Target, an RNA polymerase sigma factor from Paenibacillaceae: MGDRELFETYKEAVYHYCLYMLHSRADAEDVCQEVFVKALLADRSGIEYLKAWLMRIAANECHSLVRRRTNGQIKEKRAFWMNMPLRSPQSVEQAYEQLETSDEFEERLRLLKPKLRQALLLYYMADLSVAETAEALDVPIGTAKSRISRGLKALKKLADKEPAQPEKEGDVHASSY

Starting minibinder: MTEREKYRALYSLVLQFVRAKSVAELREIRSDARDLLAGIEGEPEPMPGPRFFTKVFIDIVSIAIAEMQ

All structures and effects described here are computed predictions, and none has been confirmed by experiment.

## Step 1: Position 64

What does A64L, in the binder's third helix, do to the starting design?

Result: It is predicted to weaken binding greatly. Ala64 only grazes the target's Lys156, and with leucine there the complex has no reliable predicted arrangement. The larger side chain may not fit at this edge. The starting design remains the template, the best design so far and the basis for the next change.

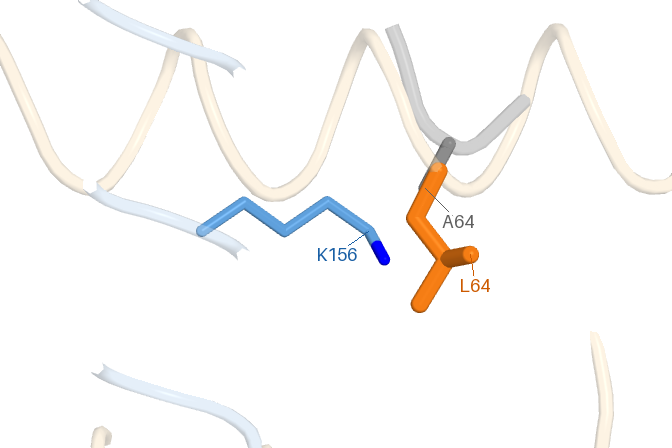
A64L beside the target's Lys156, with the old side chain in gray, the new one in orange and target residues in blue. In every panel, a dashed line is a polar contact in that particular model; only those that persist from model to model count as bonds in the text.

## Step 2: Position 55

How does K55Q, also in the third helix, affect the design?

Result: Predicted affinity increases sharply. Lys55 packs against the target's Tyr124, hydrogen-bonds to its backbone and forms a salt bridge with Asp127. Neutral glutamine keeps only the packing, but the binder's loop gains contacts: Pro46 with the target's Glu12, and Pro48 with its Leu109. Giving up the lysine's polar bonds may let the binder settle more favorably. K55Q enters the template.

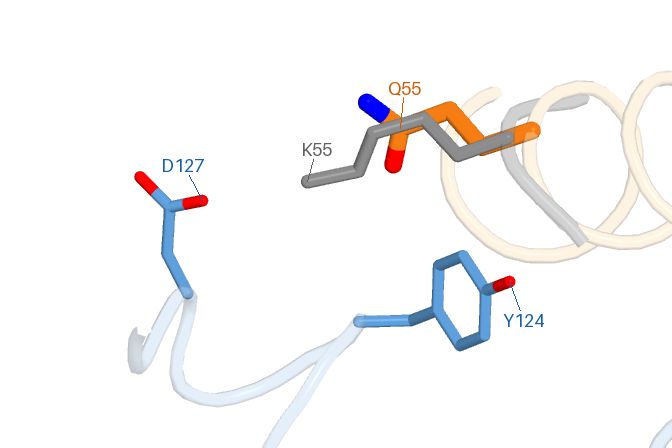
K55Q with the target's Tyr124 and Asp127.

## Step 3: Position 18

What follows from V18R, which puts a positive charge on the binder's first helix?

Result: The design ranks lower. Val18 lies just within reach of the target's Ala159 and Asp160. Arginine packs against both and hydrogen-bonds to the backbone of Ala159 and Lys161, but also comes close to the target's positive Arg108. Repulsion, or simply the added bulk, may outweigh the new contacts. Val18 stays.

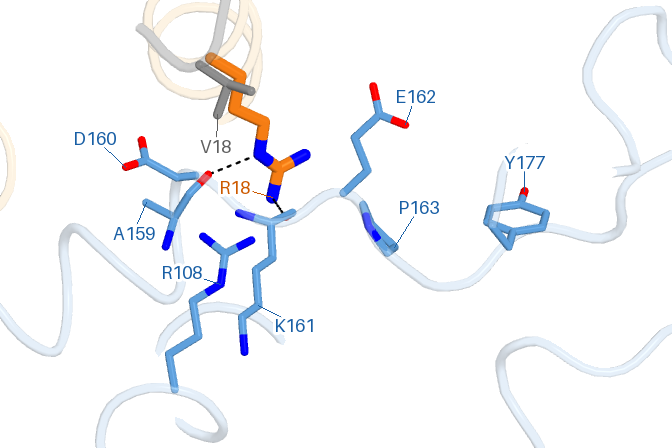
V18R among the target's Arg108, Ala159, Asp160 and Lys161.

## Step 4: Position 63

What happens when I63V shortens a side chain in the third helix by one carbon?

Result: The change is expected to hurt badly. Valine still meets the target's Leu152 and Lys153, as isoleucine does. Farther along the binder helix, however, Gln55 loses its packing with the target's Tyr124, and Val56 with Leu152. The extra carbon probably helps seat the whole helix, and the template keeps Ile63.

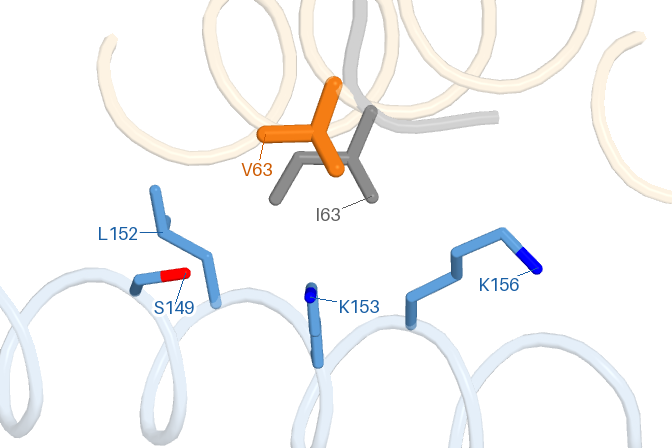
I63V near the target's Ser149, Leu152, Lys153 and Lys156.

## Step 5: Position 48

How does the binder's loop respond to P48Q?

Result: The change is predicted to be strongly deleterious. Pro48 rests against the target's Tyr20, Leu109 and Met125, whereas the glutamine variant cannot be placed on the target with confidence. Proline offers a compact nonpolar ring and restrains the backbone, and flexible, polar glutamine plausibly forfeits both advantages. Pro48 is retained.

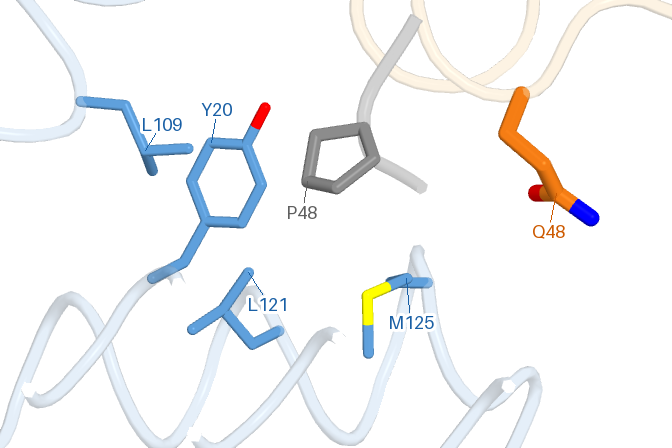
P48Q laid onto the template's pose, with the target's Tyr20, Leu109, Leu121 and Met125.

## Step 6: Position 14

What is the effect of V14L in the first helix?

Result: It is predicted to be neutral. Val14 packs against the target's Phe105, while the longer leucine brushes Phe105, Arg108 and Ala159. Trading a firm contact for several faint ones seems to even out, so the template keeps valine.

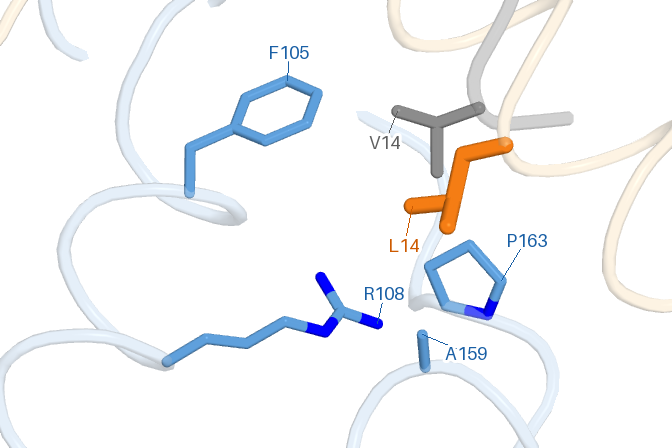
V14L with the target's Phe105, Arg108 and Ala159.

## Step 7: Position 53

What comes of F53M, which swaps a ring for a flexible chain in the third helix?

Result: Predicted affinity decreases steeply. Phe53 lies against the target's Phe105, Glu106 and Leu109, and with methionine no dependable binding geometry emerges. Both side chains are hydrophobic, which suggests that this patch calls for phenylalanine's particular shape as well as its nonpolar surface. The change is dropped.

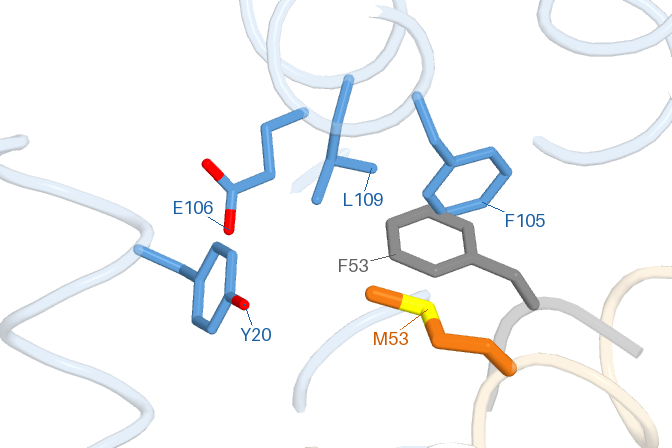
F53M next to the target's Tyr20, Phe105, Glu106 and Leu109.

## Step 8: Position 4

How does the design fare with R4Y, near the start of the first helix?

Result: It ranks far lower. Arg4 packs against the target's Glu97 and forms a salt bridge with it. Uncharged tyrosine cannot make that bridge, and the variant's position on the target is uncertain. A positive charge probably suits this acidic stretch of the target, and Arg4 remains.

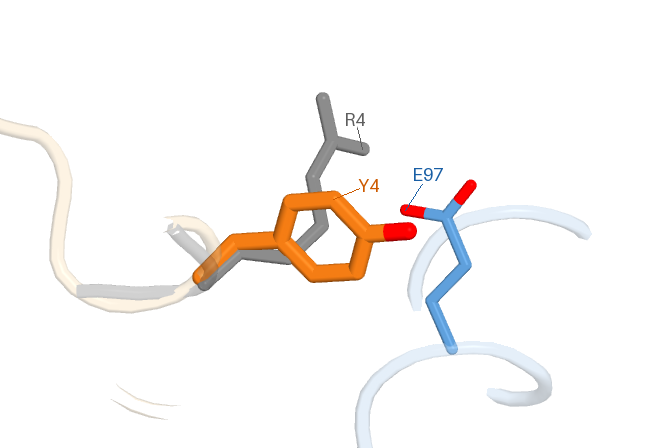
R4Y laid onto the template's pose, beside the target's Glu97.

## Step 9: Position 10

What does L10D, a negative charge in the first helix, do?

Result: It is predicted to weaken binding severely. Leu10 packs against the target's Phe105, while the aspartate variant yields no trustworthy model of the complex. A short, charged side chain is likely a poor substitute for leucine's fit against that ring, and shielding a charge from water is costly. Leu10 stays.

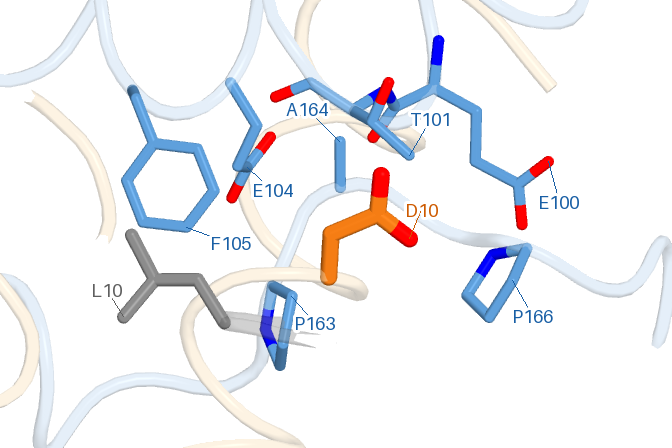
L10D laid onto the template's pose, near the target's Glu100, Thr101, Glu104 and Phe105.

## Step 10: Position 3

What happens when E3A removes a charge at the beginning of the first helix?

Result: The change is expected to hurt considerably. Neither Glu3 nor alanine holds a stable contact with the target. Elsewhere, the binder's Pro46 loses its backbone hydrogen bond to the target's His16, and Val56 loses its packing with Leu152. The local contacts do not explain these distant losses. The template is unchanged.

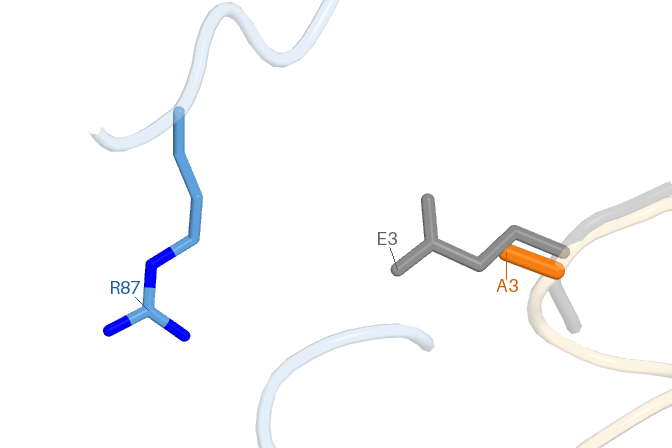
E3A and the target's Arg87.

## Step 11: Position 18

How does V18F, an aromatic ring in the first helix, compare with the template?

Result: It ranks much lower. Valine's light touch on the target's Ala159 and Asp160 gives way to a complex that cannot be modelled reliably. Since both arginine and phenylalanine do worse here, the position seems to favor a small side chain. Valine is kept.

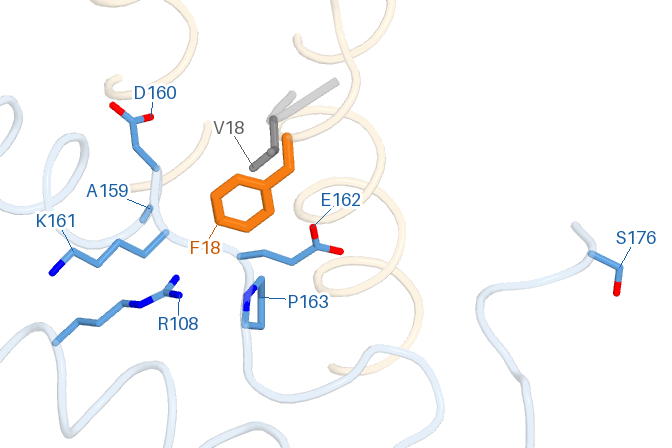
V18F among the target's Arg108, Ala159, Asp160 and Lys161.

## Step 12: Position 3

What does reversing a charge in the first helix with E3R bring?

Result: Predicted affinity decreases greatly. Where Glu3 has no lasting partner, arginine forms a salt bridge with the target's Glu106, and the binder's Tyr11 gains packing with the target's Leu99. Yet the backbone hydrogen bond from the binder's Pro46 to the target's His16 disappears, as it does with E3A. Glu3 may support the binding arrangement indirectly, perhaps because a negative charge stabilizes the start of a helix. It stays.

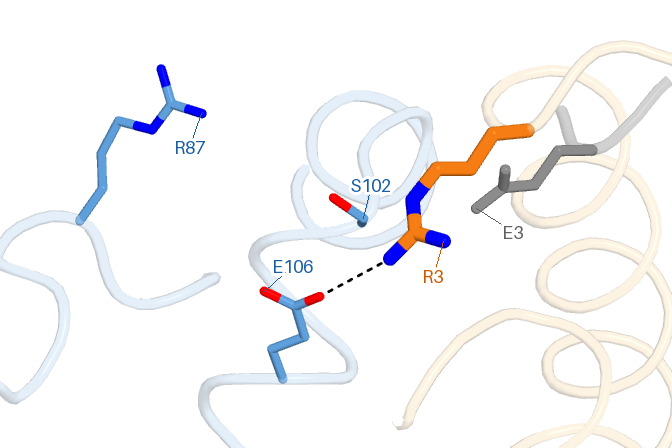
E3R with the target's Arg87, Ser102 and Glu106.

## Step 13: Position 11

What is the effect of Y11W, which enlarges a ring in the first helix?

Result: It is predicted to strengthen binding. In the template, Tyr11 packs only against the target's Phe105. Tryptophan keeps that contact and extends to Thr101, Glu104 and Arg108. Its broad ring can cover the nonpolar portions of these polar side chains, which probably outweighs the contact lost between the binder's Phe53 and the target's Glu106. Y11W joins K55Q in the template.

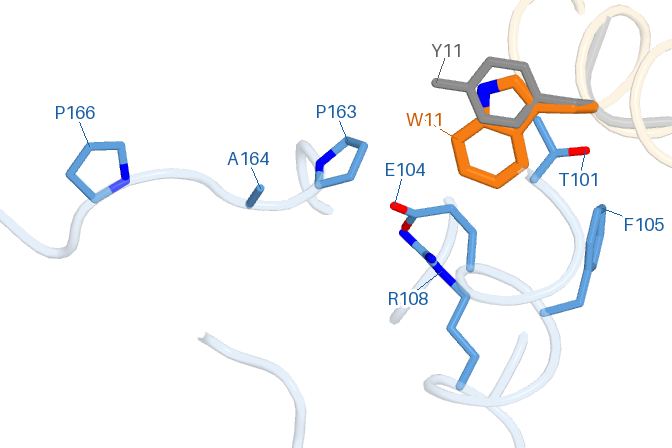
Y11W with the target's Thr101, Glu104, Phe105 and Arg108.

## Step 14: Position 53

How does F53Y, which adds a hydroxyl group in the third helix, affect the design?

Result: It is predicted to be highly deleterious. Phe53 now packs against the target's Phe105 and Leu109, and the tyrosine variant finds no convincing placement. The hydroxyl may be too bulky or too polar for this spot. Together with F53M, this points to a close fit for an unsubstituted ring, so Phe53 is retained.

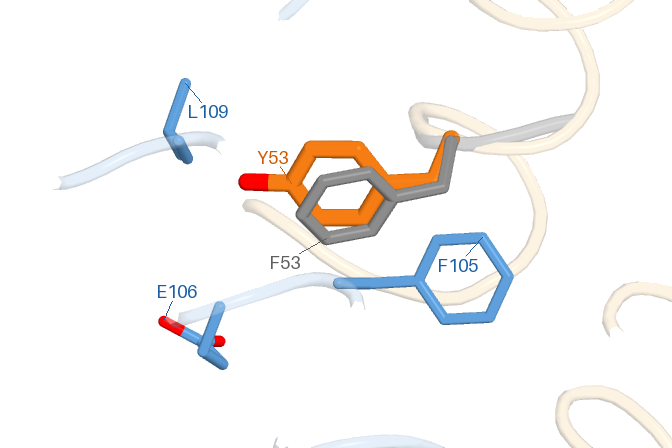
F53Y laid onto the template's pose, with the target's Phe105, Glu106 and Leu109.

## Step 15: Position 67

What follows from E67Q, near the end of the third helix?

Result: The design ranks far lower. Glu67 forms a salt bridge with the target's Lys156, and with glutamine the binder's placement becomes uncertain. The two side chains are nearly the same size, so the negative charge is likely what matters. The template keeps Glu67.

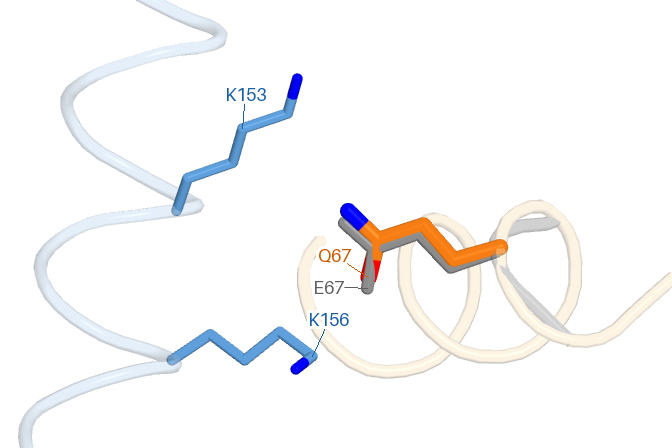
E67Q laid onto the template's pose, near the target's Lys153 and Lys156.

## Step 16: Position 10

What does L10I, an exchange of isomers in the first helix, do?

Result: It is expected to hurt a great deal. Isoleucine packs against the target's Phe105 just as leucine does, so the contacts leave the drop unexplained. Leucine generally favors a helix more than isoleucine or aspartate, which could contribute to both outcomes at this position. Leu10 remains.

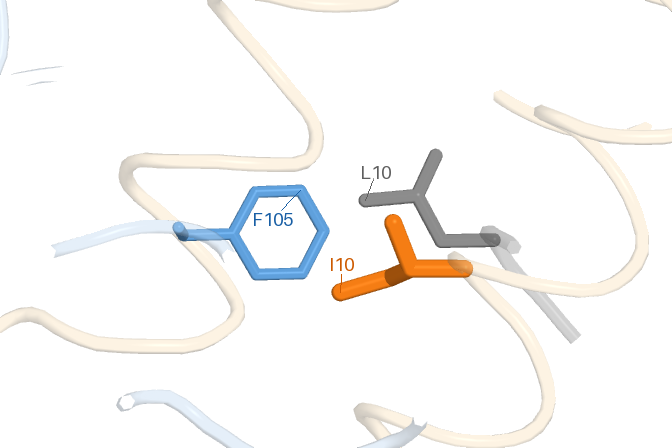
L10I beside the target's Phe105.

## Step 17: Position 45

How does E45I, in the binder's loop, affect the design?

Result: The change is predicted to be beneficial. Glu45 makes no consistent contact with the target, whereas isoleucine packs against the target's Glu12. It probably rests on the nonpolar stem of that side chain, and removing a negative charge near Glu12 may also ease repulsion. E45I is carried into the template.

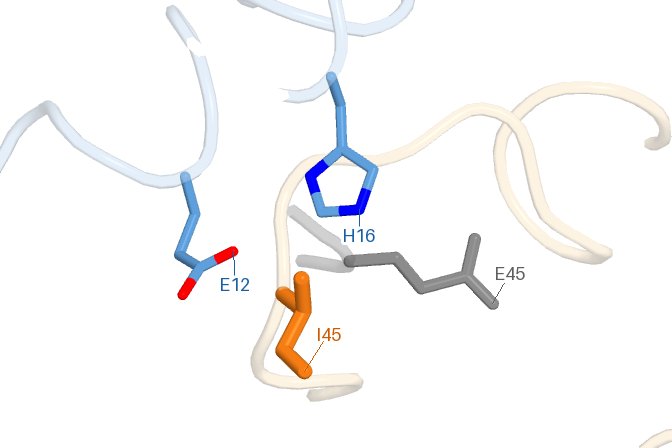
E45I with the target's Glu12 and His16.

## What this target wants from a binder

The best design overall carries Y11W+E45I+K55Q. It ranks far higher than the starting design, and its interface is predicted with confidence.

Final sequence: MTEREKYRALWSLVLQFVRAKSVAELREIRSDARDLLAGIEGEPIPMPGPRFFTQVFIDIVSIAIAEMQ

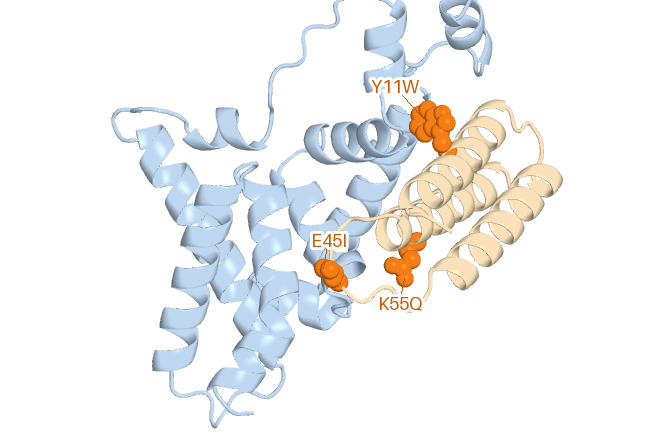
The whole final complex, with the target in pale blue, the binder in pale orange and the side chains that differ from the start as orange spheres.

The predictions favor a mostly nonpolar interface with charge pairs at its edges. The target's Phe105 gathers the binder's Tyr7, Leu10, Trp11, Val14 and Phe53. A broad aromatic ring is favored at binder position 11, leucine at 10 and phenylalanine at 53, while 14 accepts valine or leucine.

In the binder's loop, the predictions favor nonpolar Ile45 against the target's Glu12 and rigid Pro48 against its Tyr20, Leu109 and Met125. Between them, the binder's Pro46 makes a backbone hydrogen bond to the target's His16.

Along the third helix, the binder's Phe52, Gln55, Val56 and Asp59 surround the target's Tyr124, with neutral glutamine preferred over lysine at 55. The binder's Ile60 and Ile63 cover the target's Leu152, and 63 favors isoleucine's full length. Phe52, Val56, Asp59 and Ile60 are never varied, so their roles rest on modelled contacts alone.

At the edges, the predictions favor positive Arg4 facing the target's acidic stretch, where it pairs with Glu100 in the final design, and negative Glu67 facing the target's Lys156. They also favor keeping the binder's Glu3, although it has no steady partner.

The predictions argue against added bulk at binder positions 18 and 64, polar replacements at 10, 48 and 53, and removing the charges at 3, 4 and 67. Even conservative changes such as L10I, F53Y and I63V carry large predicted costs, and a new hydrogen bond or salt bridge does not by itself mean higher predicted affinity.